# Side-chain preferences of a minibinder against a UPAR/Ly6 domain-containing protein

The site on this target, a eutherian UPAR/Ly6 domain-containing protein, posed a problem of mixed chemistry. Its strands and loops placed aromatic and aliphatic side chains beside charged ones, so a binder had to cover nonpolar surface without burying polar groups unpaired.

Target sequence, possibly one domain of the full protein: MCYKCKKYHLGICYEGMRSCTLKYHQTCAVENIYLLTGKGRSMYFYSKLSCMTNCEDINFLSFEKRTELICCKHKNYCNLPEGV

Starting sequence of the 93-residue helical minibinder: SKDRLARESRELIREIRGKIEELKRVPRPSPDLQEIIDFMEDALTTAAGKIAGVEADPSLSDDEKESRLAKIKEALEHVLLFADHLVEAQRRE

Here is the predicted structure of the unmutated complex.
Amino acid sequence: MCYKCKKYHLGICYEGMRSCTLKYHQTCAVENIYLLTGKGRSMYFYSKLSCMTNCEDINFLSFEKRTELICCKHKNYCNLPEGV
Amino acid sequence: SKDRLARESRELIREIRGKIEELKRVPRPSPDLQEIIDFMEDALTTAAGKIAGVEADPSLSDDEKESRLAKIKEALEHVLLFADHLVEAQRRE
Repeated sequence: MCYKCKKYHLGICYEGMRSCTLKYHQTCAVENIYLLTGKGRSMYFYSKLSCMTNCEDINFLSFEKRTELICCKHKNYCNLPEGV
Repeated sequence: SKDRLARESRELIREIRGKIEELKRVPRPSPDLQEIIDFMEDALTTAAGKIAGVEADPSLSDDEKESRLAKIKEALEHVLLFADHLVEAQRRE
């Protein structure tokens, strides 16, 4: 079981927090989305929480944002960002 | 107090809405900018509903209402900071 939320921001899930059940080759996932502000800096924007197939701990970089993908399976509901 | 936090939160909503309207004047916004605008609009709609819901909930004590309103205000302060950054970036080009 993992948290499921498309728009998680500072402890609030804007559409209401749900759960999902892990399927084959899935883990819990957090996608932390940052806005790139220039000079190598970034500012946290929001998170997406899901059950993700073939999740890997990686960063995706585009011109305007960075997405940090974090995967976990060590316990149910492990995909909550706790970095207040 | 709960009443002060609700008032301040609604003031933040008005400020952020003004920033969103400024950002919407950008012609041909990038998909990332459009996604950010959509996120901020959804955040304002959700926050307004949550403020009203907390105020109207008879099962919450005044201390519980204050605690929840403070959390909503904190989220709105973060959105405003984000919106201010974007407006400044758009003014530069």

All structures and binding effects were predicted by computation, and none was measured experimentally. In each trial, a script introduced mutations into the best design so far, and the variant was compared with that design. Mutations always refer to the binder, and target residues are identified as such.

## Trial 1: S30L/F82E

S30L/F82E reduced predicted binding and was discarded. Neither the starting design nor the variant could be placed reliably on the target, so contacts offered no explanation. The nonpolar side chain added at loop position 30 and the charge added at position 82 in helix 3 could each have contributed.

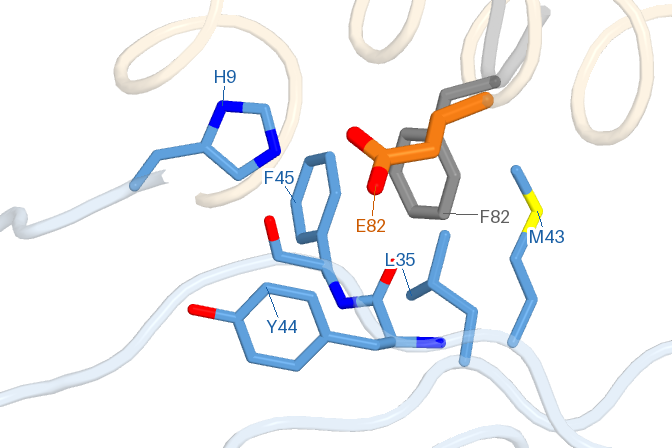
F82E, with the old side chain in gray, the new one in orange and target H9, L35, M43, Y44 and F45 in blue. In every panel, a dashed line is a polar contact in that particular model; a bond that most other predictions lack is treated as absent in the text.

## Trial 2: D32K/H78I

With D32K/H78I, predicted affinity was lower, and the starting design was retained. One mutation reversed a charge in helix 2, and the other removed a ring capable of hydrogen bonding from helix 3. The binding geometry remained uncertain, and their effects could not be separated.

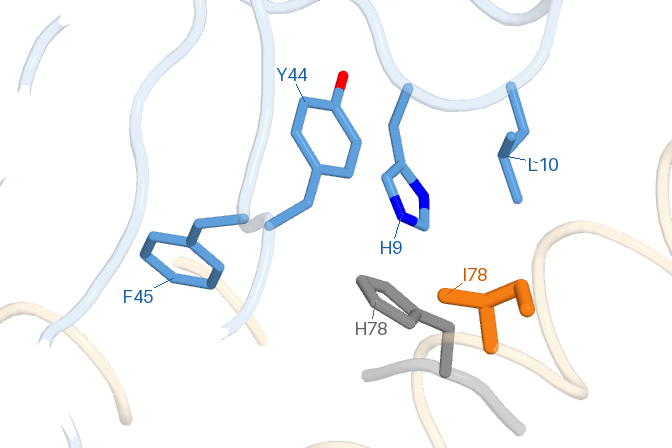
H78I with target H9, L10, Y44 and F45.

## Trial 3: F39Y

F39Y lowered predicted affinity and was not kept. The mutation added only a hydroxyl to an aromatic ring in helix 2. Such a group needs room and is costly to bury unpaired, but no dependable model of the complex was available to support either explanation.

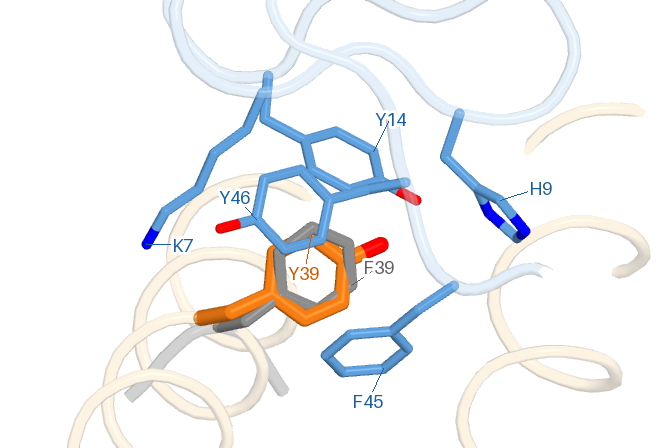
F39Y with target K7, H9, Y14, F45 and Y46.

## Trial 4: I36L

I36L left predicted binding essentially unchanged. This variant could be placed on the target, with L36 in helix 2 resting against F45 on a target strand. Moving the branch point of the side chain nevertheless brought no clear advantage, and the mutation was not carried forward.

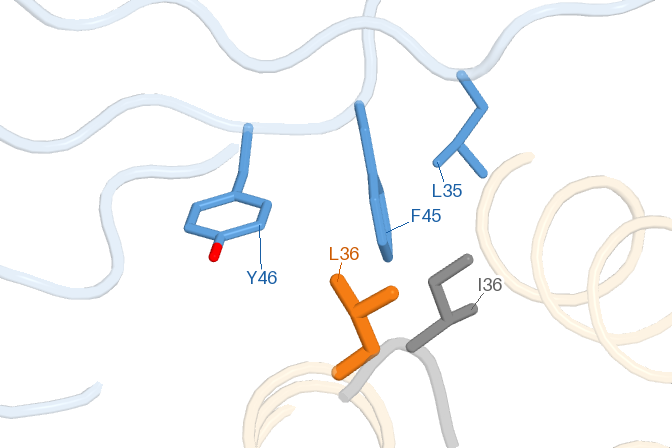
I36L with target L35, F45 and Y46.

## Trial 5: L33A

Predicted affinity was about the same after L33A, and the leucine stayed. The binder's placement was uncertain with either residue. Tolerance of the shorter side chain suggested that this helix 2 position contributed little in the starting design.

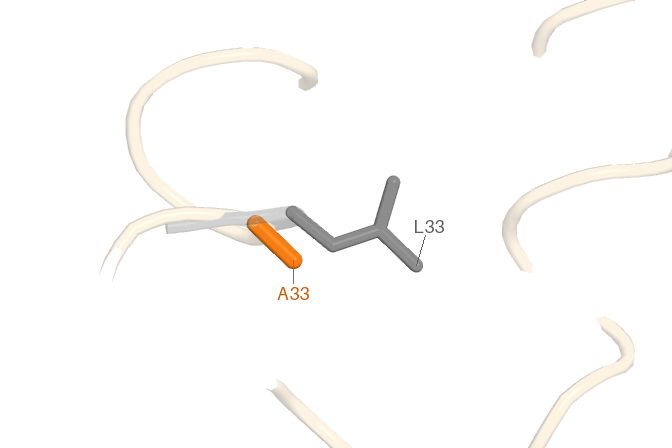
L33A, with no target residue near enough to be drawn.

## Trial 6: I36T/L81I

I36T/L81I had no appreciable effect on predicted binding and was set aside. The variant did adopt a defined position, in which T36 in helix 2 touched target F45 and I81 in helix 3 touched target M43. Together with trial 4, this suggested some latitude at position 36, although the two mutations might have offset each other.

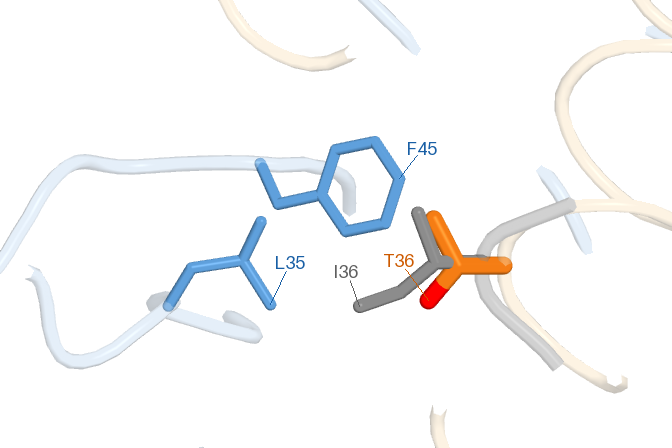
I36T with target L35 and F45.

## Trial 7: F82M

F82M improved predicted binding, and the variant became the best design so far. Whereas the starting design had no reliable placement, M82 in helix 3 now lay against L35, M43 and F45 on the target's strands. Methionine is nonpolar and flexible, and it probably conformed to this hydrophobic patch more readily than a rigid phenyl ring. The nature of the patch also offered a possible reason for the result with glutamate in trial 1.

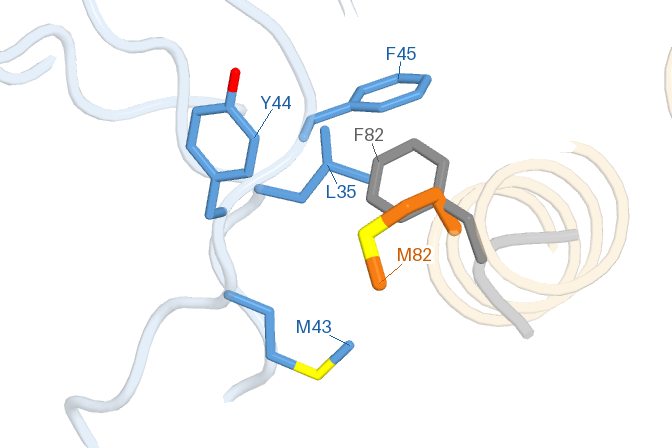
F82M with target L35, M43, Y44 and F45.

## Trial 8: A43I/Q90N

Predicted binding was reduced by A43I/Q90N, and neither mutation was kept. Position 43 in helix 2 touched target Y14 as either alanine or isoleucine, while position 90 in helix 3 made no persistent contact in either form. Elsewhere, binder S30 lost its hydrogen bond to target E64, and binder D32 and E35 lost salt bridges to target K65 and K48, respectively. The bulkier isoleucine may have shifted the helix, but it was not tested alone.

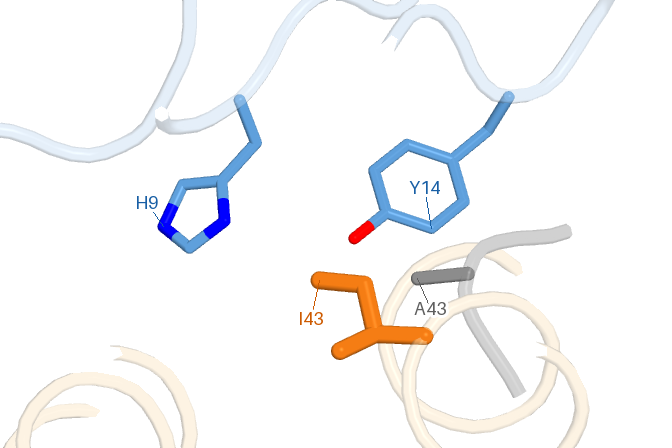
A43I with target H9 and Y14.

## Trial 9: F39I

F39I made predicted affinity far lower and was rejected. F39 had nestled among target K7, H9, Y14, F45 and Y46, spanning loop and strand residues, and with isoleucine the complex could no longer be modelled with confidence. Because tyrosine had also been unfavorable, the position appeared to prefer a broad aromatic ring without a polar tip.

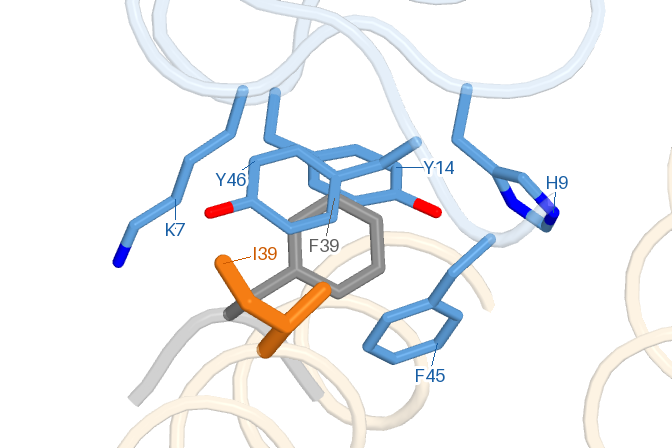
F39I with target K7, H9, Y14, F45 and Y46.

## Trial 10: D32N/E93P

After D32N/E93P, predicted binding was essentially unchanged, and the pair was not adopted. D32 had formed a salt bridge with target K65 and a hydrogen bond to target S62, but sat near the like charge of target E64. N32 instead hydrogen-bonded to the backbone of target F63, and some contacts of binder S30, E35 and D42 were lost. Relief of repulsion may have balanced these losses. Terminal residue 93 had no lasting contact with the target in either design.

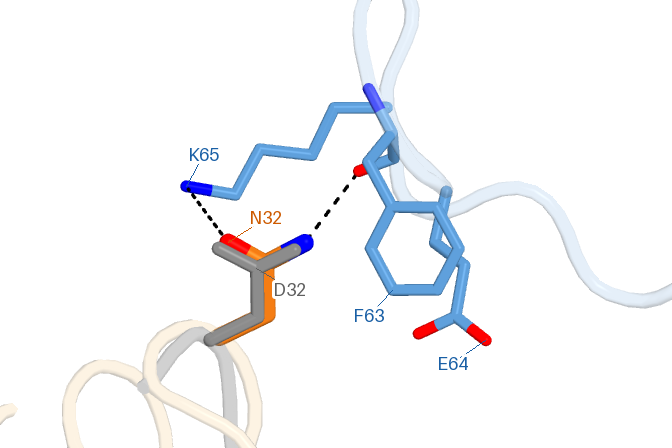
D32N with target F63, E64 and K65, the old binder superimposed on the new pose.

## Trial 11: D42W

Predicted affinity was higher with D42W, which was carried forward alongside M82. D42 in helix 2 had formed a salt bridge with target K7, whereas tryptophan lay against target K7, Y14 and E15. Binder D38, one turn away, gained a salt bridge with that lysine. The indole probably helped by covering more loop surface while its neighbor took over the charge pairing.

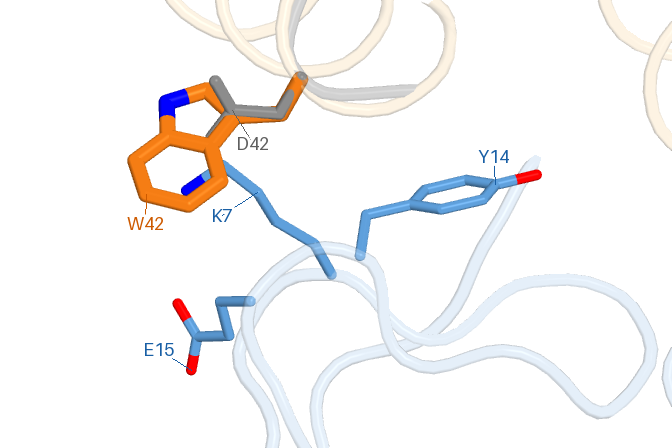
D42W with target K7, Y14 and E15.

## Trial 12: A47R/L86F

A47R/L86F greatly improved predicted binding, and both mutations entered the best design so far. A47 in helix 2 had made no stable contact, but arginine reached the target loop, hydrogen-bonding to the backbone of H9 and L10 and to the H9 side chain while lying along I12. Position 86 in helix 3 touched target L35 before and after.

Binder W42 also gained contact with target H9 and I12, and binder E35 with target F45, while binder S30 and D32 lost contacts around target S62 and E64. The new hydrogen bonds made arginine the likelier source of the gain, although this trial did not isolate it.

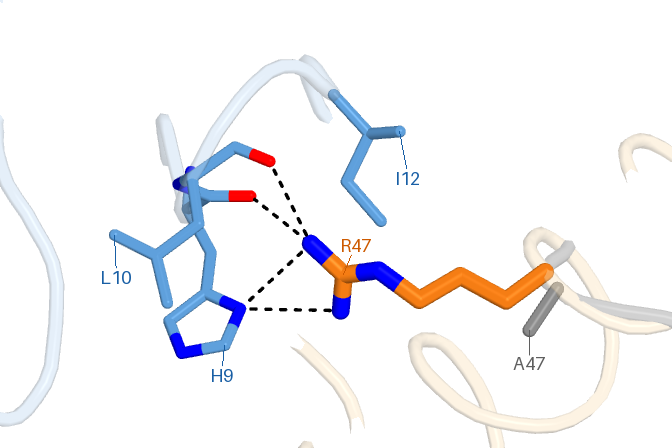
A47R with target H9, L10 and I12, the old binder superimposed on the new pose.

## Trial 13: W42D

The reversion W42D left predicted affinity about the same, so tryptophan stayed. W42 had covered target H9, I12, C13 and Y14. Aspartate kept the contact with target Y14 and restored the salt bridge to target K7, though close to the negative charge of target E15.

Elsewhere, binder F39 and A43 gained contact with target Y14 and binder D32 paired with target K65, whereas binder T46 left target I12 and binder R47 lost its bond to the target H9 side chain. The earlier advantage of tryptophan thus seemed to depend on context and had faded once R47 and F86 were present.

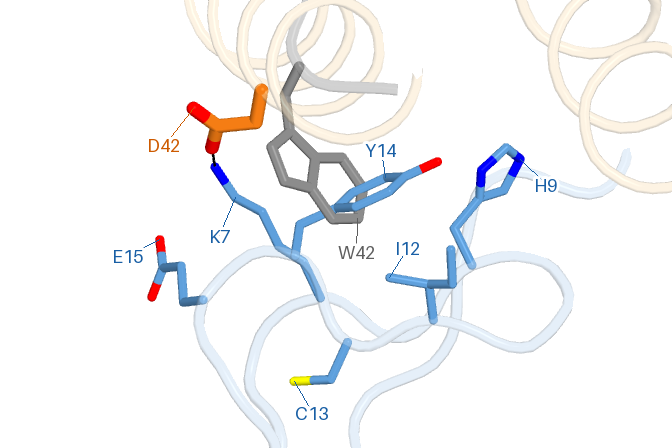
W42D with target K7, H9, I12, C13, Y14 and E15.

## Trial 14: R47I

Predicted binding was sharply reduced by R47I, and arginine was retained. Isoleucine touched target I12 and Y14, but its side chain could not replace the hydrogen bonds to target H9 and L10. Binder W42 also shifted from target H9, I12 and C13 toward K7. This single mutation supported the inference that position 47 needed reach and hydrogen-bond donors in addition to nonpolar contact.

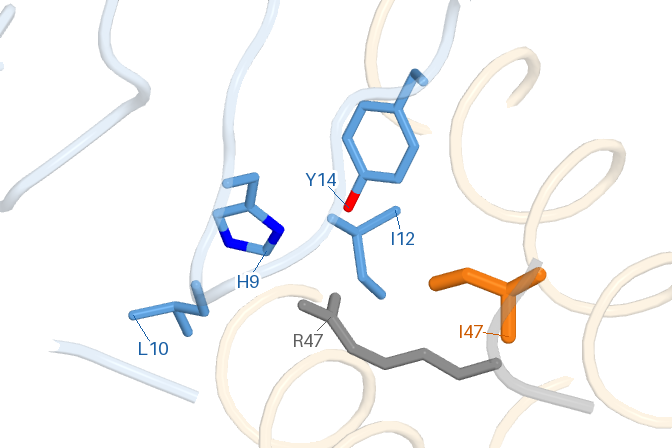
R47I with target H9, L10, I12 and Y14.

## Trial 15: D32L/W42D/M82I

D32L/W42D/M82I gave higher predicted affinity, and all three mutations were carried forward. L32 rested against target E64, removing a close pair of like charges. I82 contacted target L35 as well as M43 and F45, whereas M82 had by this stage reached only the latter two. D42 again traded broad loop coverage for a salt bridge with target K7, and binder E35 gained a hydrogen bond to target Y46.

Since W42D alone had been neutral, the gain plausibly came from position 32, position 82 or the combination, but the shares were not resolved.

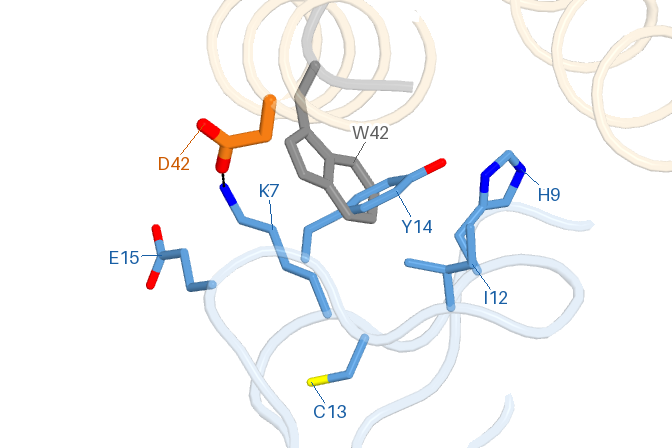
W42D with target K7, H9, I12, C13, Y14 and E15.

## Trial 16: T46I/A75M/H78F

With T46I/A75M/H78F, predicted affinity was much lower, and the variant was discarded. T46 in helix 2 had touched target Y14, and A75 in helix 3 had touched target L10. H78 had sat against target L10, Y44 and F45, hydrogen-bonding to target H9 and the backbone of Y44.

The variant docked differently: I46 met target T37 and M43, M75 met target L35, F45 and K65, and F78 met target K7, Y14, F45 and Y46. Loss of the histidine's hydrogen bonds or crowding at position 75 could have disfavored the earlier arrangement, but no single mutation could be held responsible.

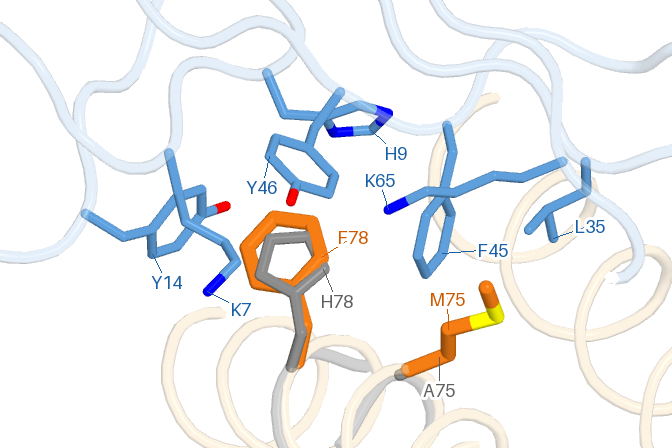
H78F and A75M with target K7, H9, Y14, L35, F45, Y46 and K65, the old binder superimposed on the new pose.

## Trial 17: F39I/H78N

F39I/H78N strongly reduced predicted binding and was not kept. I39 retained contact with target F45 and Y46 and reached K7, but lost H9 and Y14. N78 preserved the hydrogen bond to target H9 and the contact with L10, yet no longer engaged target Y44 or F45. Gains elsewhere, including a salt bridge from binder D38 to target K7, did not compensate. Both smaller side chains appeared less able to link loop and strand, although trial 9 suggested that F39I alone could have accounted for the loss.

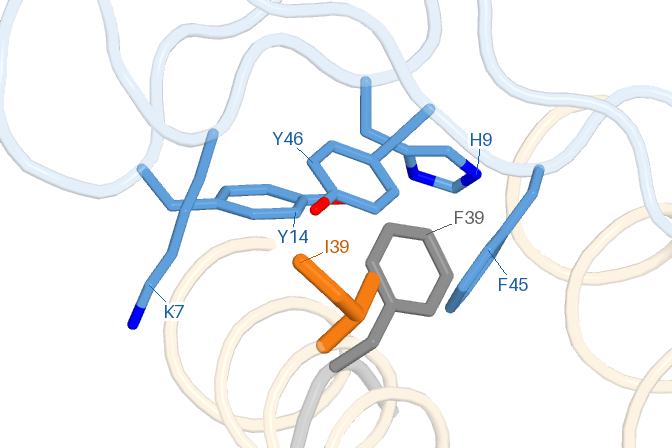
F39I with target K7, H9, Y14, F45 and Y46.

## The final design

The best design overall came from trial 15, and its predicted affinity was far higher than that of the start. It carried D32L/A47R/F82I/L86F, with position 42 back at aspartate, and helices 2 and 3 formed a confidently modelled interface.

Final sequence: SKDRLARESRELIREIRGKIEELKRVPRPSPLLQEIIDFMEDALTTRAGKIAGVEADPSLSDDEKESRLAKIKEALEHVLLIADHFVEAQRRE

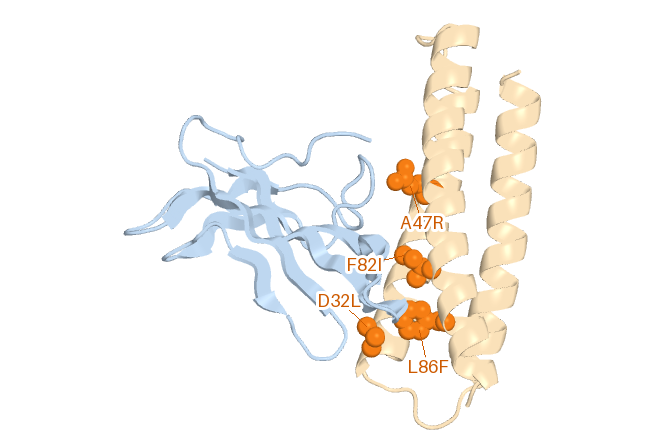
The whole final complex, with the target in pale blue, the binder in pale orange and side chains that differ from the start as orange spheres.

## What the predictions favored

At the center of the interface, the predictions favored phenylalanine at binder position 39, between target H9, Y14, F45 and Y46, and arginine at 47, hydrogen-bonded to the target's loop backbone. Both preferences were supported by single mutations. Histidine at 78 combined ring contacts with hydrogen bonds to target H9 and Y44, and every variant that replaced it fared worse, though each also carried other mutations.

Over the target patch of L35, M43 and F45, the predictions favored methionine or isoleucine at binder position 82, accompanied by nonpolar residues at 36 and 86. The periphery was more permissive. Position 42 accepted aspartate or tryptophan once R47 and F86 were present, and uncharged residues were tolerated at 32, beside target E64.

The changes to avoid were adding a hydroxyl or removing the ring at 39, and replacing the hydrogen-bond donors at 47 with a short hydrophobic side chain. With less certainty, because they were tried only in combinations, the predictions also disfavored a negative charge at 82 and added bulk at the closely contacting alanines 43 and 75.